Engineer: The target is the bacterial endoribonuclease YoeB: MGYKLKFSKYALKDAKRLEECGLDKKAKEILKILKENPYQNPPPYEKLKGNLRGKLSRRINIQHRIIYEVLDEEKIVKIYRMWTHYK

The starting minibinder is: MAERAIRELRRIERALNAAGGDRRRLRRVRLAILNVYRTEPAFRAIKARGNVHYEFLVAGAESENNEPGVLRTLIESGIDVLRRNQ

Backbone model:
Amino acid sequence: MGYKLKFSKYALKDAKRLEECGLDKKAKEILKILKENPYQNPPPYEKLKGNLRGKLSRRINIQHRIIYEVLDEEKIVKIYRMWTHYK
Amino acid sequence: MAERAIRELRRIERALNAAGGDRRRLRRVRLAILNVYRTEPAFRAIKARGNVHYEFLVAGAESENNEPGVLRTLIESGIDVLRRNQ
Repeated sequence: MGYKLKFSKYALKDAKRLEECGLDKKAKEILKILKENPYQNPPPYEKLKGNLRGKLSRRINIQHRIIYEVLDEEKIVKIYRMWTHYK
Repeated sequence: MAERAIRELRRIERALNAAGGDRRRLRRVRLAILNVYRTEPAFRAIKARGNVHYEFLVAGAESENNEPGVLRTLIESGIDVLRRNQ
């Protein structure tokens, strides 16, 4: 009962920036939640709208978030970004 | 010593450049990257220090995403991690 993570190239690049800002360990904690249950609440997640419809968001802090999509049948979580608010 | 690991990643990058859209070659490139992450002494030292960026790279290479842009990012980020942790 687990999910595999699949990273975009942008999310992989975001990992460097998170390390530089000291947010990498908090991001890791969120990714562990996503591997177990991407719908876990608490902590809360948001359903995104507009161009990001179908994607979910979890906060790393007040300014940074992880943007992802859940492919439930495949048991895959696609990680799109791990940084500031991007459309 | 990071130099050997960097040379191995550069060799894999040349294979990536030659792979085009060939799905089997791209998969072999990803697995080669993962092997370098797991076996090279320089990466093992970084792992032993609990480096989270390294953990993200391993997770990325373990995912079955064989897109050329992802593979190039794994190579470039791997070299960056090696250089930053010498």

Analyst: All structures and binding effects here are computed estimates, untested by experiment.

Engineer: True or false: F56G in the binder strengthens predicted binding.

Analyst: False; predicted binding gets much weaker. F56, on the binder's fourth helix, nestles among target A15, A27, K28, L31 and M82. With glycine, the model finds no reliable placement for the binder. Losing the ring probably empties a largely hydrophobic pocket, and glycine may also loosen the helix.

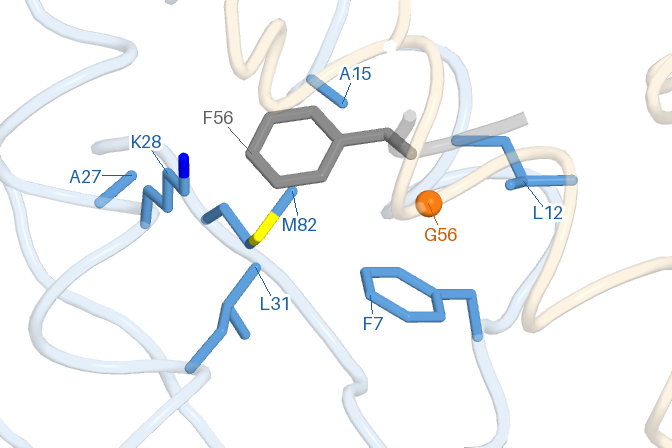
F56G beside target A15, A27, K28, L31 and M82, with the old side chain gray, the new one orange and target residues blue. Dashes in these pictures mark polar contacts in a single prediction; a bond that most other predictions lack is treated as absent in the text.

Engineer: Is E55Q something I'd regret ordering, binding-wise?

Analyst: Probably; predicted binding gets far worse. E55, on the same helix, forms a salt bridge with target K28, and the variant has no dependable modeled complex. Glutamine is similar in size but neutral, so the charge seems to be what matters.

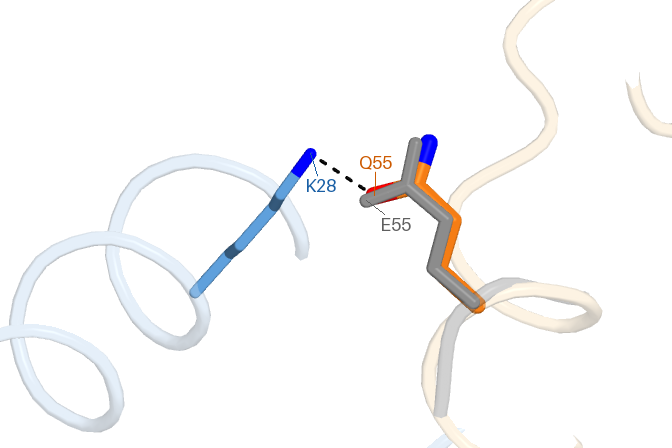
E55Q beside target K28.

Engineer: Where does Y54L land relative to the starting design?

Analyst: Far above it in predicted binding, so it becomes the working design. Neither tyrosine nor leucine at this fourth-helix position keeps a steady contact with the target, so contacts don't explain the gain. Leucine might suit the binder's own fold better.

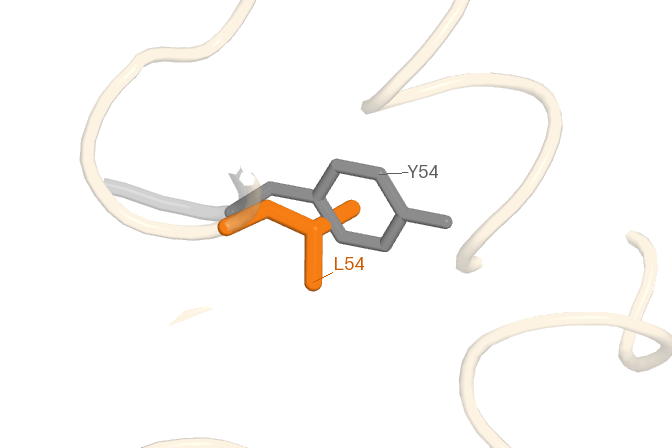
Y54L, with no target residue close enough to draw.

Engineer: How does A15E/G60A/N65D look for binding?

Analyst: Promising: predicted binding improves, and all three replacements join the working design. Binder position 15, on the first helix, has no steady target contact before or after. On the fourth helix, G60 only grazes target F7 and L12, whereas alanine rests against both. In the following loop, N65 brushes target F7, and aspartate brushes K6 as well. The added methyl plausibly fills a small hydrophobic gap, but no single replacement can take the credit.

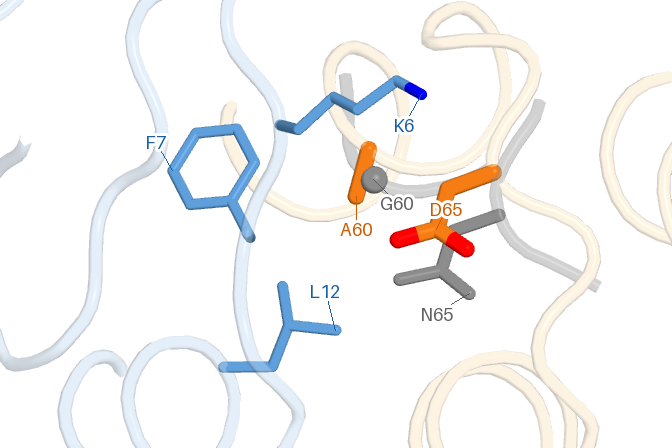
G60A and N65D beside target K6, F7 and L12.

Engineer: Does H53R weaken or strengthen binding?

Analyst: It strengthens predicted binding and is carried forward. Histidine, on the fourth helix, lies against target A15 and K16, while arginine lies against K16 and E19. A long, positive side chain probably suits the acidic E19, although no salt bridge appears in this model.

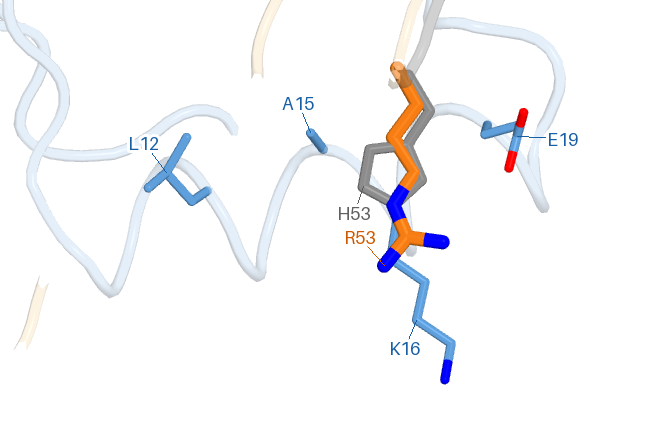
H53R beside target A15, K16 and E19.

Engineer: Describe how T73E binds compared with the working design.

Analyst: It is predicted to bind about as well, so T73 stays. This fifth-helix threonine touches target K9, L12 and K13. Glutamate keeps those contacts and adds a salt bridge with K13. Exposed charge pairs often gain little over interacting with water, which may apply here.

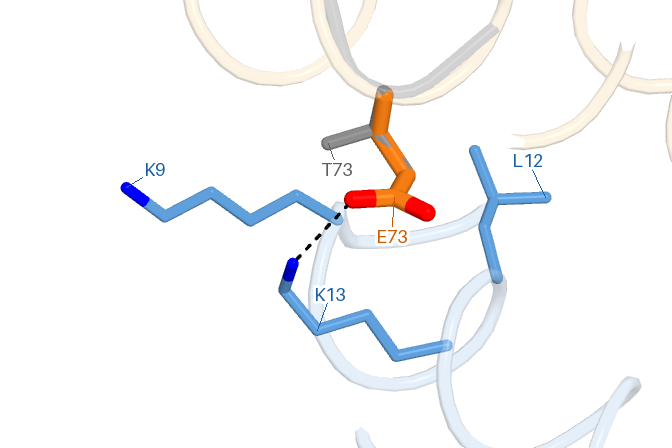
T73E beside target K9, L12 and K13.

Engineer: True or false: G69D strengthens binding.

Analyst: False; predicted binding is essentially unchanged, and G69 stays. This fifth-helix glycine just skims target K9. Aspartate makes fuller contact and a salt bridge, but pairing with a flexible lysine apparently brings little net benefit.

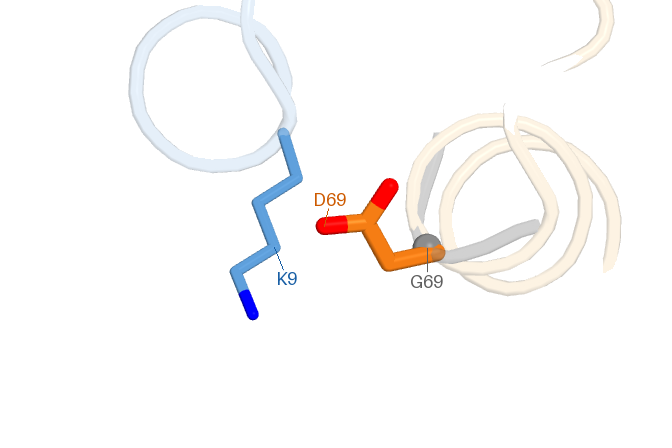
G69D beside target K9.

Engineer: Would I regret ordering A60I?

Analyst: Probably; predicted binding falls sharply. A60 fits against target F7 and L12, whereas isoleucine leaves the binder's placement uncertain. The space seems to admit glycine or alanine but not a bulky, branched side chain, even a hydrophobic one.

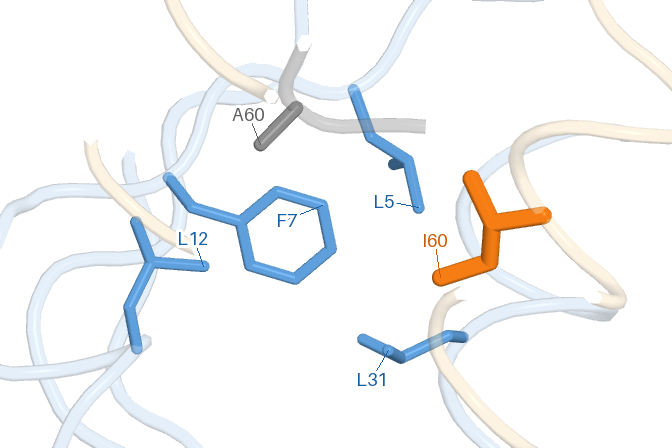
A60I laid onto the earlier design's pose, beside target L5, F7, L12 and L31.

Engineer: Where does S63A land relative to the working design?

Analyst: Far below it in predicted binding. S63, late in the fourth helix, sits against target K6, and alanine yields no trustworthy complex. Only a hydroxyl is removed, which suggests a polar role for it, though the contacts show no specific hydrogen bond.

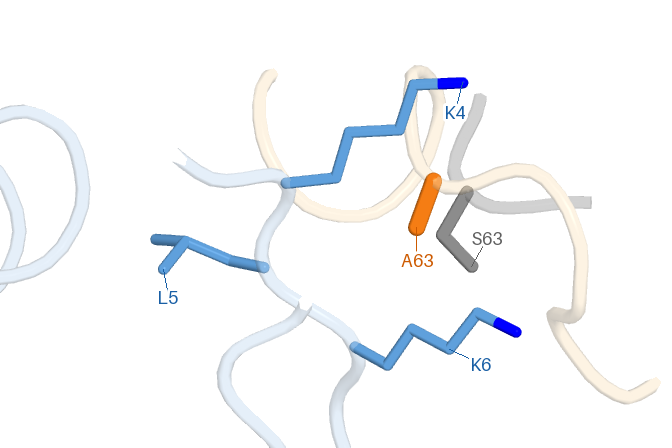
S63A beside target K4, L5 and K6.

Engineer: How does R53E look for binding?

Analyst: Poor; predicted binding deteriorates greatly. Arginine touches target K16 and E19, while glutamate touches A15 and K16 and brings its negative charge near E19. Binder R84 also loses its salt bridge with target E20 and settles against K16. Repulsion from E19 likely contributes, along with the loss of arginine's contact there.

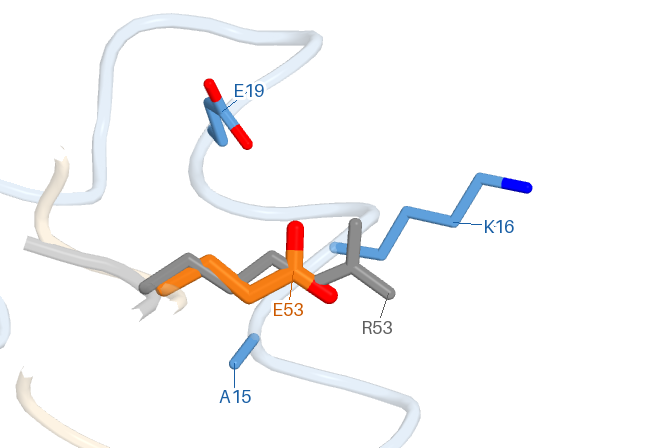
R53E beside target A15, K16 and E19.

Engineer: Does T73V weaken or strengthen binding?

Analyst: Neither; predicted binding holds steady, and we keep threonine. Valine has a similar shape and touches the same target residues, K9, L12 and K13. Together with T73E, this suggests that the position tolerates varied chemistry and doesn't need the hydroxyl.

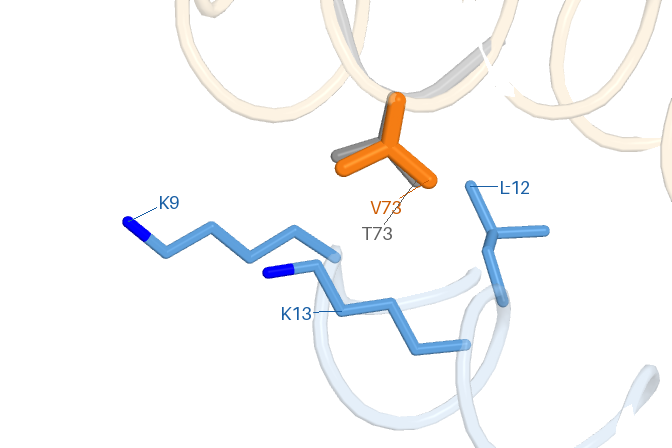
T73V beside target K9, L12 and K13.

Engineer: Describe how L57Y binds compared with the working design.

Analyst: It is expected to bind much the same, so L57 remains. On the fourth helix, leucine only grazes target L12, while tyrosine presses against L12 and A15. Binder R53 also gains contact with target A15 and a salt bridge with E19. The contacts don't explain why these additions bring no gain.

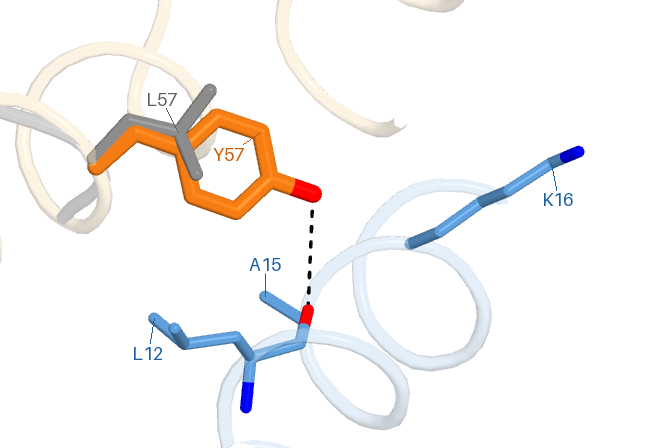
L57Y beside target L12, A15 and K16.

Engineer: True or false: V52L strengthens binding.

Analyst: False; predicted binding gets much weaker. V52, early in the fourth helix, rests on target D24 and K28. Leucine keeps both and also reaches K25. Its extra length may crowd this edge of the site, but the contacts alone don't account for so large a loss.

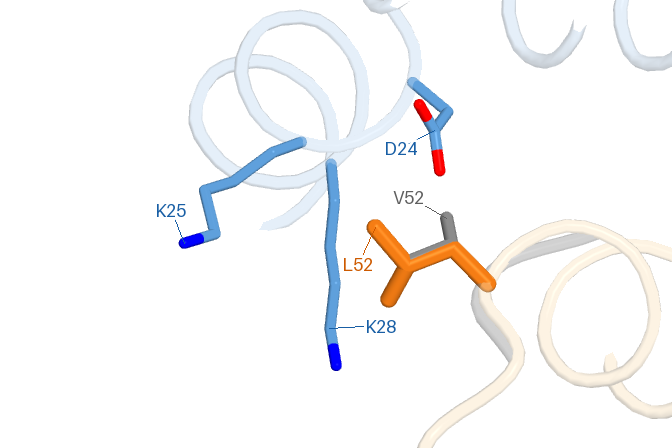
V52L beside target D24, K25 and K28.

Engineer: Is N51D/A60I/E64Q an order I'd regret?

Analyst: Probably; predicted binding is far worse, with no reliable placement on the target. Beforehand, the binder's loop residue N51 hydrogen-bonds to target E19, A60 meets F7 and L12, and loop residue E64 has no steady contact. Aspartate could repel E19, but A60I alone already causes a large predicted loss, so the other two replacements can't be judged.

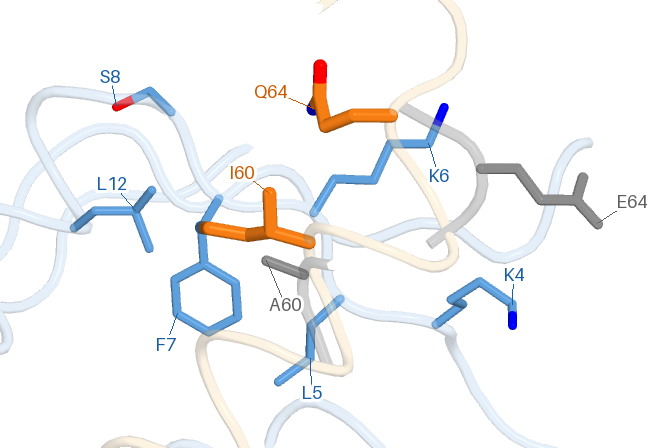
A60I and E64Q beside target L5, K6, F7 and L12.

Engineer: Where does R53E/D65E/V70E land relative to the working design?

Analyst: Far below it in predicted binding, and the modeled arrangement becomes uncertain. In the working design, R53 touches target K16 and E19, D65 now rests against K6, and V70, on the fifth helix, lightly contacts F7, K9 and L12. Glutamate at 70 might sit badly near hydrophobic residues, but R53E by itself could explain the drop.

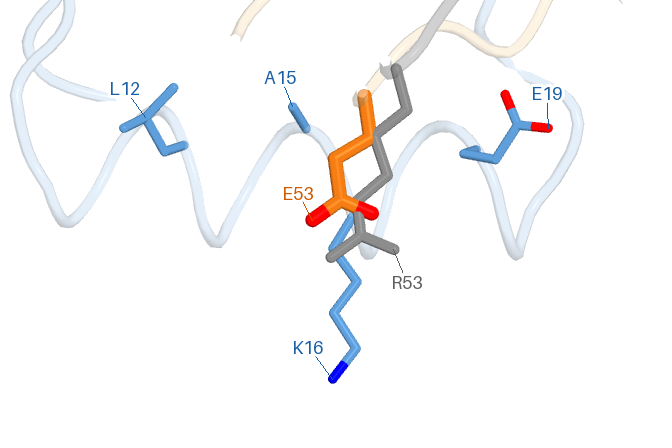
R53E beside target L12, A15, K16 and E19.

Engineer: How does A59Q look for binding?

Analyst: Unremarkable, with predicted binding unchanged, so A59 stays. This fourth-helix alanine brushes target L5 and F7. Glutamine does likewise and just reaches K35. There seems to be room for a longer side chain here, unlike the bulk tried at neighboring position 60.

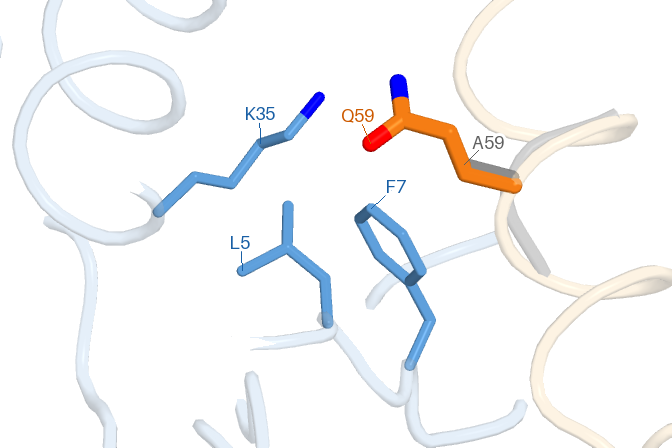
A59Q beside target L5, F7 and K35.

Engineer: Does E67S weaken or strengthen binding?

Analyst: Neither, by prediction, and E67 is retained. It lies in the loop between the fourth and fifth helices, where neither residue steadily touches the target. Its charge appears to matter little.

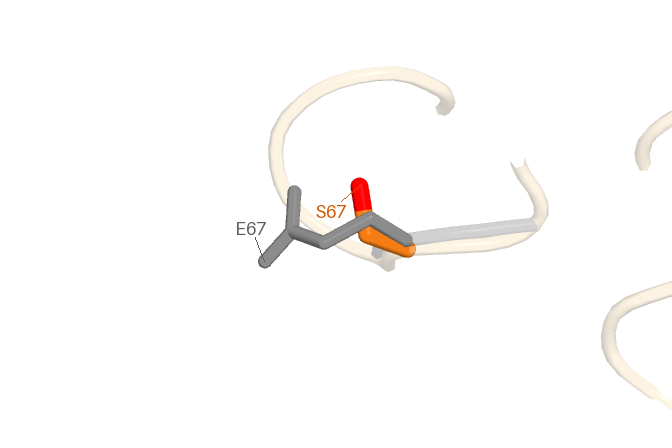
E67S, with no target residue close enough to draw.

Engineer: Describe how S63Q binds compared with the working design.

Analyst: It is predicted to bind more weakly, though the loss is smaller than with alanine. Serine sits against target K6, whereas glutamine shifts to L5, and binder R53 picks up contact with target A15. Taken together, the variants suggest that this spot prefers a side chain that is both small and polar.

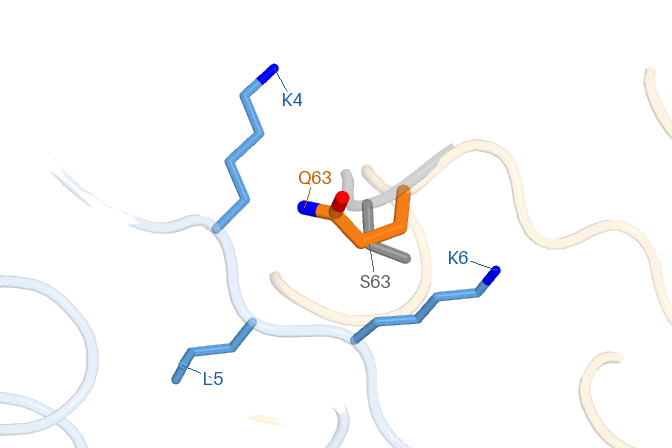
S63Q beside target K4, L5 and K6.

Engineer: True or false: R53Q strengthens binding.

Analyst: False; predicted binding gets much weaker. Glutamine keeps the contact with target K16 but loses E19, and binder R84 comes to rest against K16. Since a neutral replacement also suffers, repulsion is unlikely to be the whole story for R53E. Arginine's reach and positive charge near E19 probably explain its lead over histidine, glutamine and glutamate.

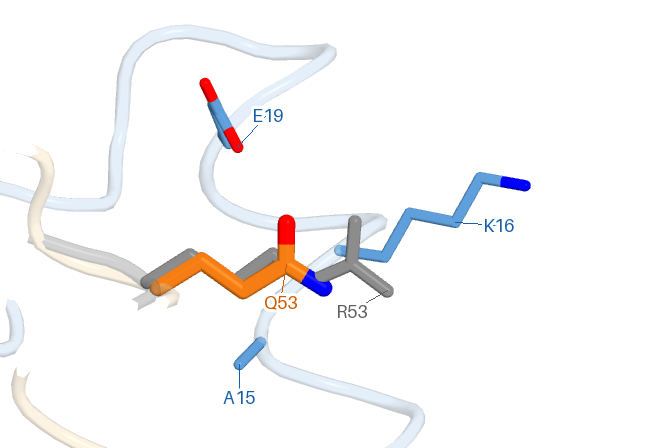
R53Q beside target A15, K16 and E19.

Engineer: Which design comes out best overall?

Analyst: The working design, carrying A15E/H53R/Y54L/G60A/N65D. It has a confidently modeled interface and is predicted to bind far better than the start.

Its sequence is: MAERAIRELRRIERELNAAGGDRRRLRRVRLAILNVYRTEPAFRAIKARGNVRLEFLVAAAESEDNEPGVLRTLIESGIDVLRRNQ

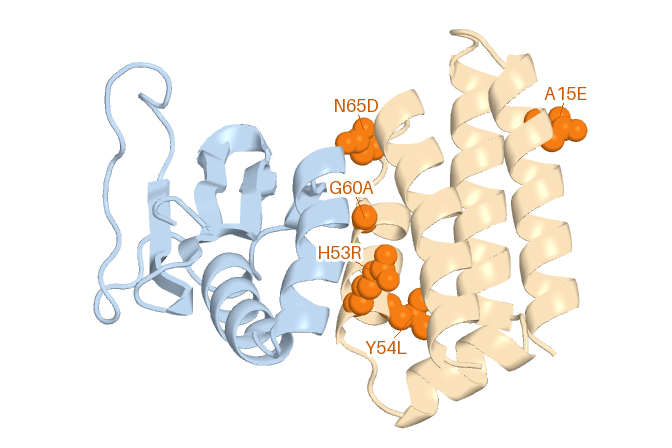
The final complex, with the target pale blue, the binder pale orange and side chains that differ from the start as orange spheres.

Engineer: What does this target want from a binder?

Analyst: The predictions favor a closely fitted fourth helix. Binder F56 supplies a large hydrophobic side chain to the pocket around target A15, A27, L31 and M82. Beside it, E55 offers a negative charge to target K28, and R53 a long, positive side chain near E19. Compact residues suit the other key spots: V52 against target D24 and K28, A60 against F7 and L12, and polar S63 against K6. Leucine is favored over tyrosine at binder position 54, despite having no steady target contact.

Around this core, binder N51 hydrogen-bonds to target E19, D65 meets K6, T73 and L74 cover L12, and D80 and R84 pair with K16 and E20, respectively. Of these, only position 73 is varied alone, and it is tolerant.

The predictions argue against stripping the side chain from binder position 56, neutralizing 55, putting glutamate or glutamine at 53, adding bulk at 52 or 60, and swapping out the serine at 63. Extra salt bridges to target K9 or K13 bring no predicted gain, so an added contact is not by itself a reason to keep a replacement.